A minibinder against a CheW-like protein from Polynucleobacter

The starting design is a 67-residue minibinder that lays its first strand alongside a strand of its target, a CheW-like domain-containing protein from Polynucleobacter. The structures here are model-generated, and the binding effects are predicted from them, not measured.

Target sequence: MIERSYLAFKVGPYHLGIPSDELIEVNRNLSCTKVPGSPKMIRGILNLRGLIMPAIDIGAYLEIADAKSESFCIILKVQDNFIALMVDSIGDILTFKTDELVLPPADSSGQFEEAILGAFRLTEGLLIILSTSALAHNAQNPSIHSISGAHSLLV

Starting binder sequence: GKEMIVEFRLIDDDGKPIRLELYIYKDDDDDDDDDYTFTVRIYNDDDELTVDAEIEPTPEFIRQLRL

Backbone model:
């Protein structure tokens, strides 16, 4: 049986998880540059050691009313995409057999359905596993262009 | 002056693609390392401009810039 490890964290009342092999680091007090008019799920943008990336407000992304998502930032690498997740608190790394993943409750609506891969059973509830491929699709790596002198752009 | 354009491809609240362009401009005239102008432009799925605004970056964002 194949096992996989997940970083557990909280957003509002929910225990969520992401694969630990996609985790780069966890940061506290990392501030975002806010962008007026951006989608609700976009908390802002970050520049982490020269790497510019979007920061996703997980509470807004999942439409969780009780979430603040102000205390912790999780940095992921999903294939070639870097993504920052804003969450309420960080938990432990937990290991599960992959065949124990079950579908979340159907009453979660279509919004949760595309964002969620499934859930593992905990002693006190569920660990809901996010689709990191969906996150990477919704907030792709930026393209960066440096311009010195407008005339150098003529092709 | 130097200019950097950072282009984000995002999905809006209705599930439609948008393009967000962050323009970062440094005026060479005064040699102040902290003298940057940040402008954001957002284009909807029809490539129509919906946001054009000057924004204030965090100090941390500035310290990490590689212009």
């Amino acid at each position: 049986m194949i096992e996989r490890s997940y970083l557990a964290f909280k957003v509002g009342p929910y225990h969520l998880g992401i694969p630990s092999d996609e985790l780069i680091e966890v940061n506290r007090n990392l501030s975002c540059t806010k962008v007026p008019g951006s989608p609700k799920m976009i908390r802002g943008i970050l520049n982490l050691r020269g790497l510019i990336m979007p920061a996703i407000d997980i509470g807004a992304y999942l439409e969780i009313a009780d979430a603040k998502s102000e205390s912790f930032c999780i940095i992921l690498k999903v294939q070639d995409n870097f993504i920052a997740l804003m969450v309420d608190s960080i938990g432990d790394i937990l290991t599960f057999k992959t065949d124990e993943l079950v579908l979340p409750p159907a009453d979660s609506s279509g919004q949760f359905e595309e964002a969620i891969l499934g859930a593992f059973r905990l002693t006190e509830g569920l660990l809901i596993i996010l689709s990191t491929s969906a996150l990477a699709h919704n907030a792709q790596n930026p393209s960066i262009h440096s311009i010195s002198g407008a005339h150098s752009l003529l092709v | 002056g130097k200019e950097m354009i950072v282009e984000f491809r995002l999905i809006d609240d209705d599930g439609k693609p948008i393009r967000l362009e962050l323009y970062i401009y440094k005026d060479d005239d005064d040699d102040d390392d902290d003298d940057y102008t940040f402008t954001v432009r957002i284009y909807n799925d029809d490539d129509e401009l919906t946001v054009d605004a000057e924004i204030e970056p965090t100090p941390e964002f500035i310290r990490q810039l590689r212009l």

Binder residues E3, I5, E7, R9 and I11 make backbone hydrogen bonds along the target from I147 back to N138. Between them, V6, F8 and L10 face a hydrophobic surface that includes target I42, I45, I52, P54 and P142. From the binder's helix, F61 lies against target I45, L46, N47 and I52, while Q64 hydrogen-bonds to N47 and R49.

Each design below carries two binder mutations and is compared with the working design, the best one up to that point.

If E7→R/L22→F were made, binding would probably be compromised. In the first strand, R7 gains a hydrogen bond to target H145 but gives up the backbone pairing with S143. In the second, F22 meets target I52 instead of I45. Binder M4 and V6 both lose target I144, suggesting that the new contacts do not repay a loosened strand.

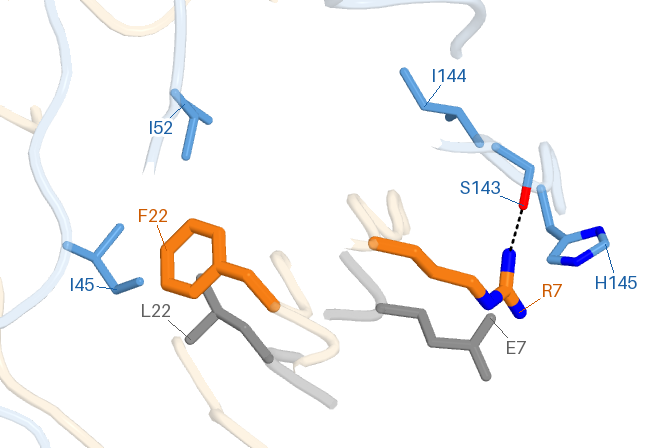
E7→R/L22→F near target I45, I52, S143 and H145, with old side chains gray, new ones orange and target residues blue. Dashes in these pictures mark polar contacts in a single prediction; a bond that most other predictions lack is treated as absent in the text.

Consider D12→G/T58→S. Predicted affinity is about the same. Position 12, in the first strand, only grazes the target with either residue. In a binder loop, serine loses the hydrogen bonds that T58 makes with target T33, so these appear dispensable. The starting design remains the working design.

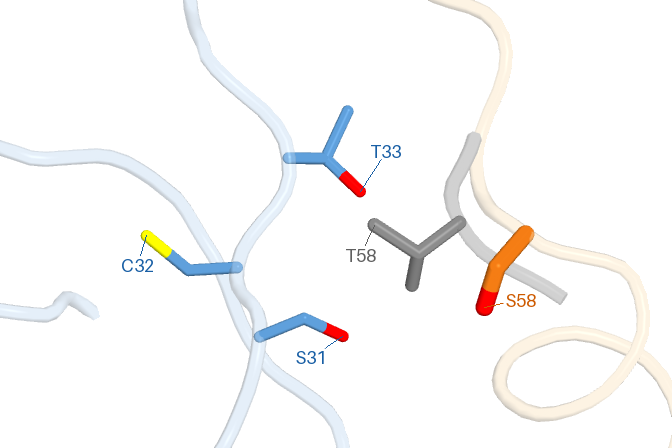
T58→S beside target S31, C32 and T33.

The L20→G/F61→L variant is thought to be far less able to bind, and no reliable pose emerges. Leucine lacks the broad ring that F61 sets against target I45 and I52. Binder L20 only brushes target V35 and S38, but glycine there may destabilize the second strand.

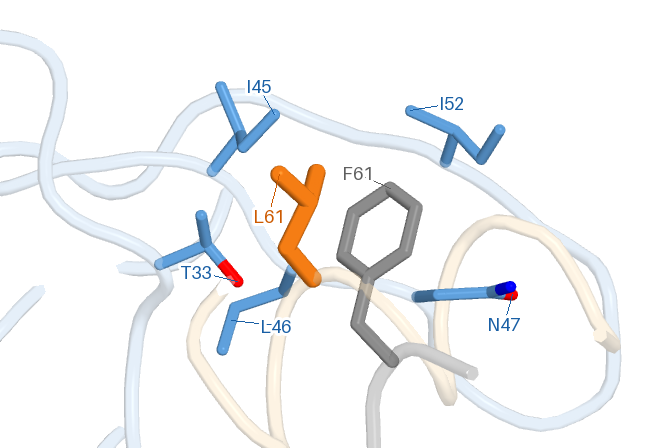
F61→L laid onto the earlier pose, near target I45, L46, N47 and I52.

For L22→P/V40→S, the computed verdict is strongly detrimental, again without a trustworthy pose. Binder L22 and V40, in the second and third strands, originally touch target I45 and V35. Proline removes a backbone hydrogen-bond donor and serine removes nonpolar surface, so both fold and interface may suffer.

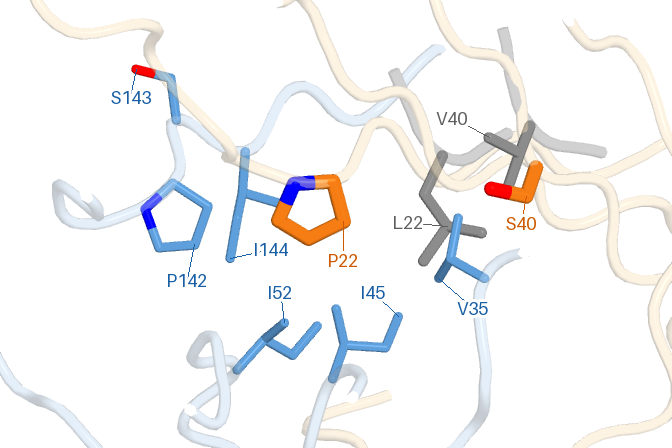
L22→P/V40→S laid onto the earlier pose, near target V35, I45 and I52.

With F8→Q/L22→K, binding would probably be severely weakened. The binder cannot be placed with confidence. Its F8 normally covers target I45, I52, P54 and P142, and its L22 adds to the cover on I45. An amide and a charge are likely poor partners for a surface that offers them so little hydrogen bonding.

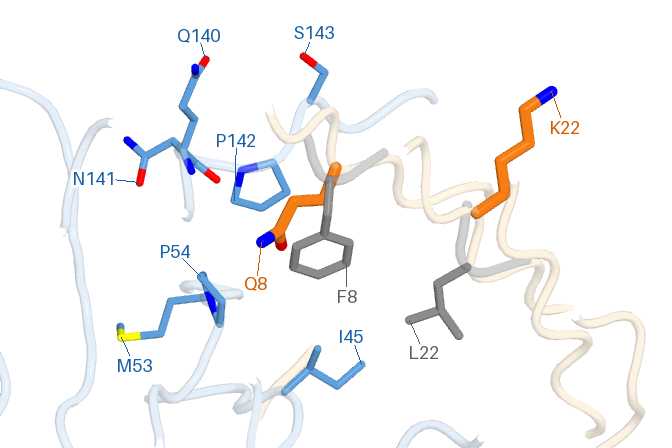
F8→Q/L22→K laid onto the earlier pose, near target I45, P54 and P142.

Take V6→M/F61→H. Modelled affinity drops sharply, and the binder moves. M6 keeps target I52 but loses P142 and I144, while H61 holds only N47. Histidine is aromatic but smaller and more polar than phenylalanine, which may explain its retreat from the target's isoleucines, although the methionine could share the blame.

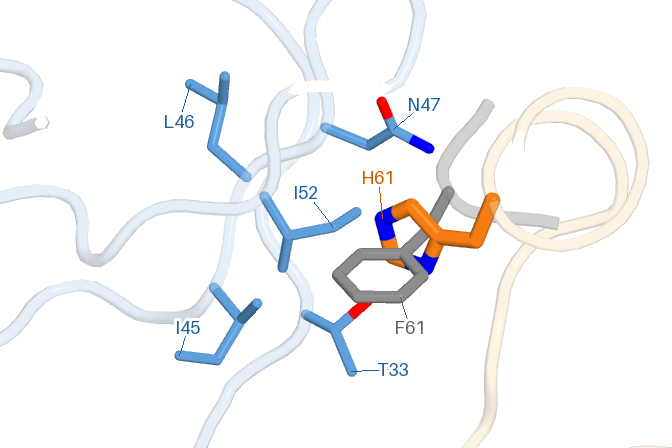
F61→H near target I45, L46, N47 and I52.

The F61→V/L65→R variant is expected to bind much less well. The pose changes, and neither new residue keeps a steady hold on the target. Since binder L65, just past the helix, only skims target N47 to begin with, the likelier cause is that valine is too short to fill the space of F61.

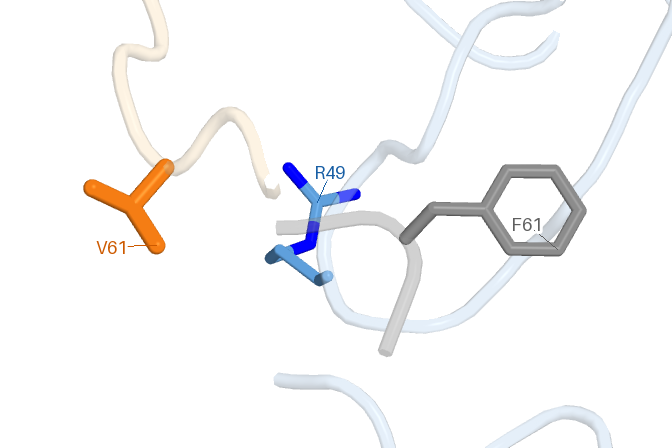
F61→V near target R49, with the old binder laid onto the new pose.

Scoring I11→Y/F61→Y predicts a large loss. In a shifted pose, binder Y11 leaves its backbone pairing with target N138 and rests on the target's M41, Y61 and A134. The binder's own Y61 keeps target N47 and I52 but loses I45 and L46. Even an added hydroxyl may be unwelcome here, though the change at position 11 could equally be responsible.

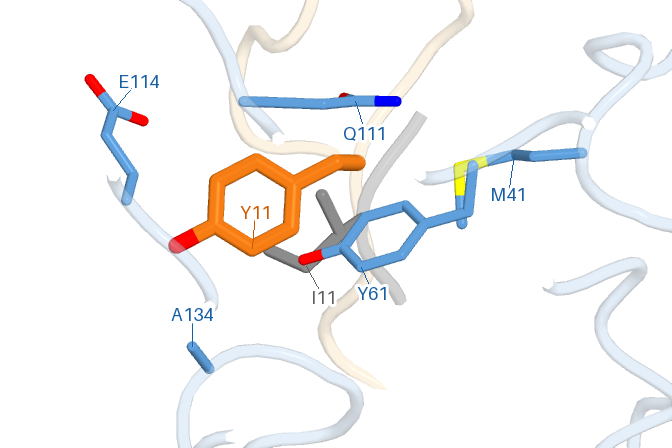
I11→Y near target M41, Y61 and A134, with the old binder laid onto the new pose.

If I5→V/L10→I were introduced, binding would probably weaken. These look conservative, yet the first strand slips: V5 pairs with target S143, two residues from its former partner H145. Binder I10 keeps target I42 but loses A139, perhaps because a side chain branched close to the backbone fits this pocket less well.

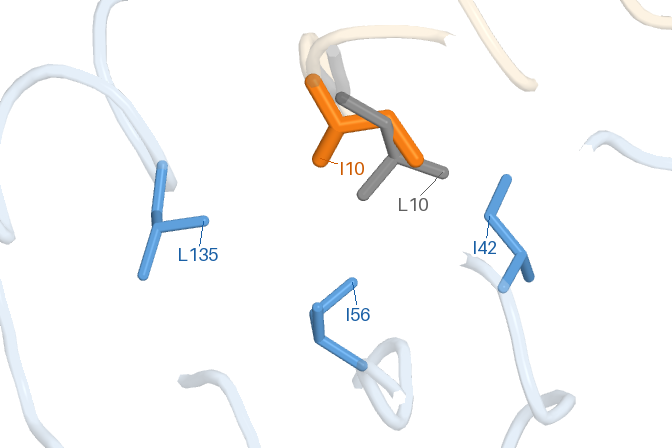
L10→I near target I42, I56 and L135, with the old binder laid onto the new pose.

Consider E7→L/F8→E. Predicted affinity is greatly lowered. The binder repositions, L7 has no lasting target contact, and E8 retains only P54 of the four target residues that the ring covers. The cost of putting a carboxylate against a hydrophobic patch is a plausible cause, so this says little about leucine at position 7.

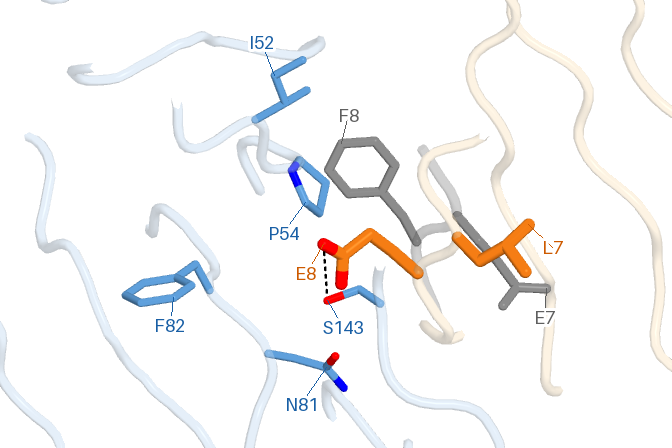
E7→L/F8→E near target I52, P54 and S143, with the old binder laid onto the new pose.

The D13→R/I42→A variant is thought to bind about as well as the working design. In a binder loop, R13 leaves target P39 and K40 for a salt bridge with E63 and a hydrogen bond to the L62 backbone. In the third strand, A42 no longer reaches target G37. The first strand also slips by two residues. Gains and losses may cancel, and the pair is not kept.

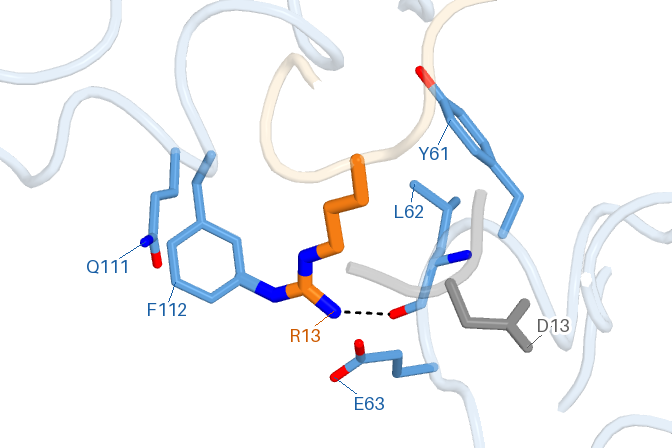
D13→R near target Y61, L62 and E63, with the old binder laid onto the new pose.

For L10→F/Q64→N, the predicted effect is beneficial. Binder F10 keeps target I42 and A139 and extends to P39 and P54, as though the ring fills room that leucine leaves empty. In the helix, N64 trades a hydrogen bond to the target's R49 backbone for one to the N47 backbone, and now packs against R49. Binder G1 also pairs with target G149. Neither mutation can be credited alone, and both enter the working design.

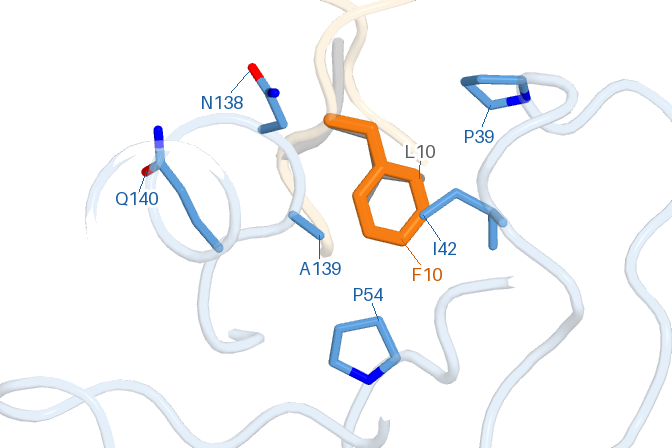
L10→F among target P39, I42, P54 and A139.

With E3→Q/R9→I added, binding would probably be little changed. Both first-strand positions keep their backbone bonds, to target I147 and Q140 respectively. Q3 leans on target L153 instead of I147, and I9 lies against Q140 as arginine does. Neither original charge seems necessary, and the working design stands.

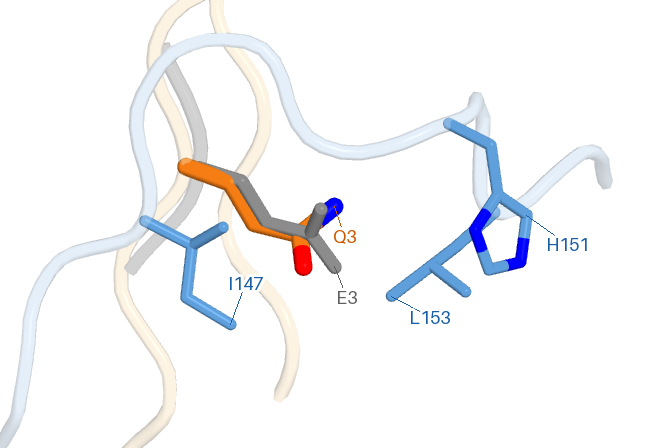
E3→Q near target I147, H151 and L153.

Now take V6→A/F61→L. Computed affinity falls steeply. Binder A6 loses target I52, P142 and I144, while L61 still meets I45 and N47 but lets go of L46 and I52. The pose shifts, and binder G1 and E3 lose their backbone pairing. Shrinking two side chains that share target I52 probably leaves the interface underfilled.

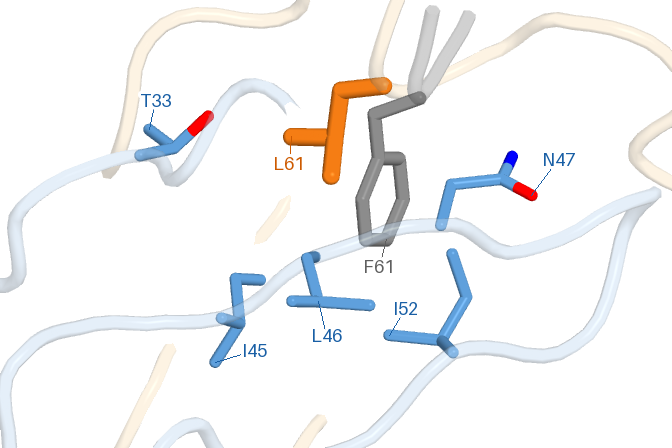
F61→L near target T33, I45, N47 and I52.

The E3→L/E7→I variant is expected to be better able to bind. L3 preserves both the backbone bond and the packing with target I147. I7 keeps the pairing with target S143 and adds contact with H145, and binder G1 gains a backbone bond to target A150. Replacing two glutamates with nonpolar residues, one of them a strong strand former, may steady the paired strands. Both are carried forward.

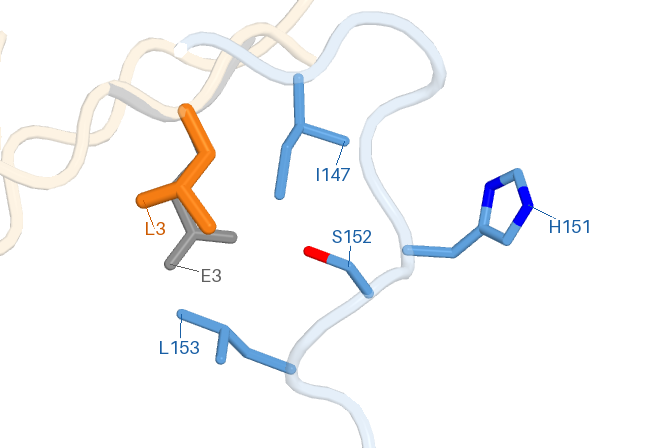
E3→L near target I147, H151, S152 and L153.

Scored against this working design, R9→F/L65→V is predicted to be inconsequential. Binder F9 keeps the backbone bond to target Q140 and adds packing there, while V65, like leucine, only grazes target N47. Neither side chain appears to contribute much, and the pair is not adopted.

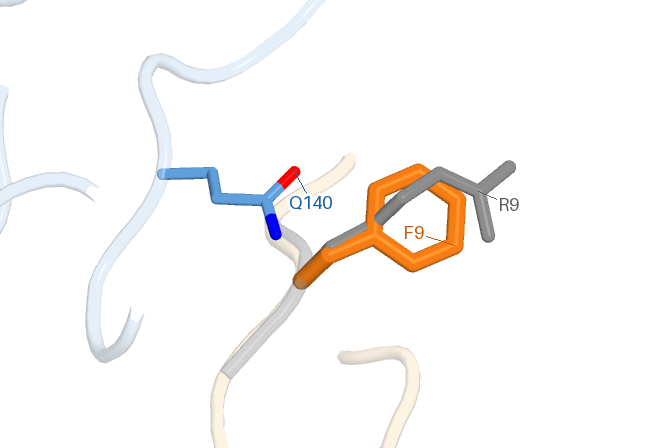
R9→F beside target Q140.

The best design overall therefore carries E3→L/E7→I/L10→F/Q64→N. It is predicted to bind far better than the start, with a confidently modelled interface.

Final binder sequence: GKLMIVIFRFIDDDGKPIRLELYIYKDDDDDDDDDYTFTVRIYNDDDELTVDAEIEPTPEFIRNLRL

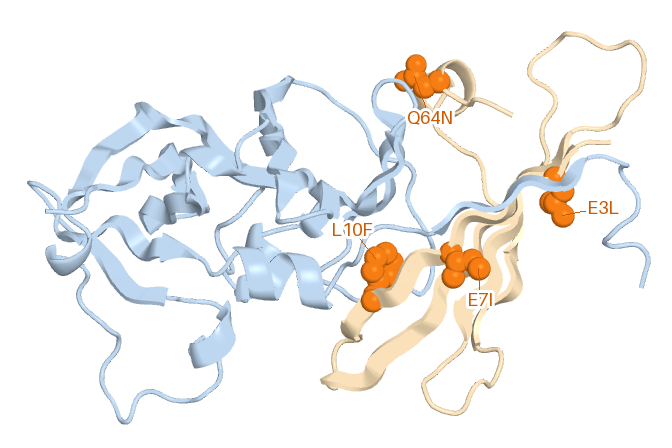
The final complex, with the target pale blue, the binder pale orange and the changed side chains as orange spheres.

The predictions favor a binder whose first strand pairs with the target from N138 to A150 and covers the hydrophobic surface beside it. Binder V6, F8 and F61 appear to carry that cover, converging on target I52, and phenylalanine at position 10 extends it to P39 and P54. Nonpolar residues at binder positions 3 and 7 suit target I147 and H145, and asparagine at 64 suits the hydrogen-bonding groups of target N47. Binder positions 9, 12, 13, 42, 58 and 65 look more forgiving.

The predictions disfavor polar or charged residues at binder position 8, replacing V6, L22 or F61, and putting glycine or proline in the second strand. Because every mutation comes with a partner, these preferences are inferences, firmest for F61, where leucine, histidine, valine and tyrosine all accompany large predicted losses.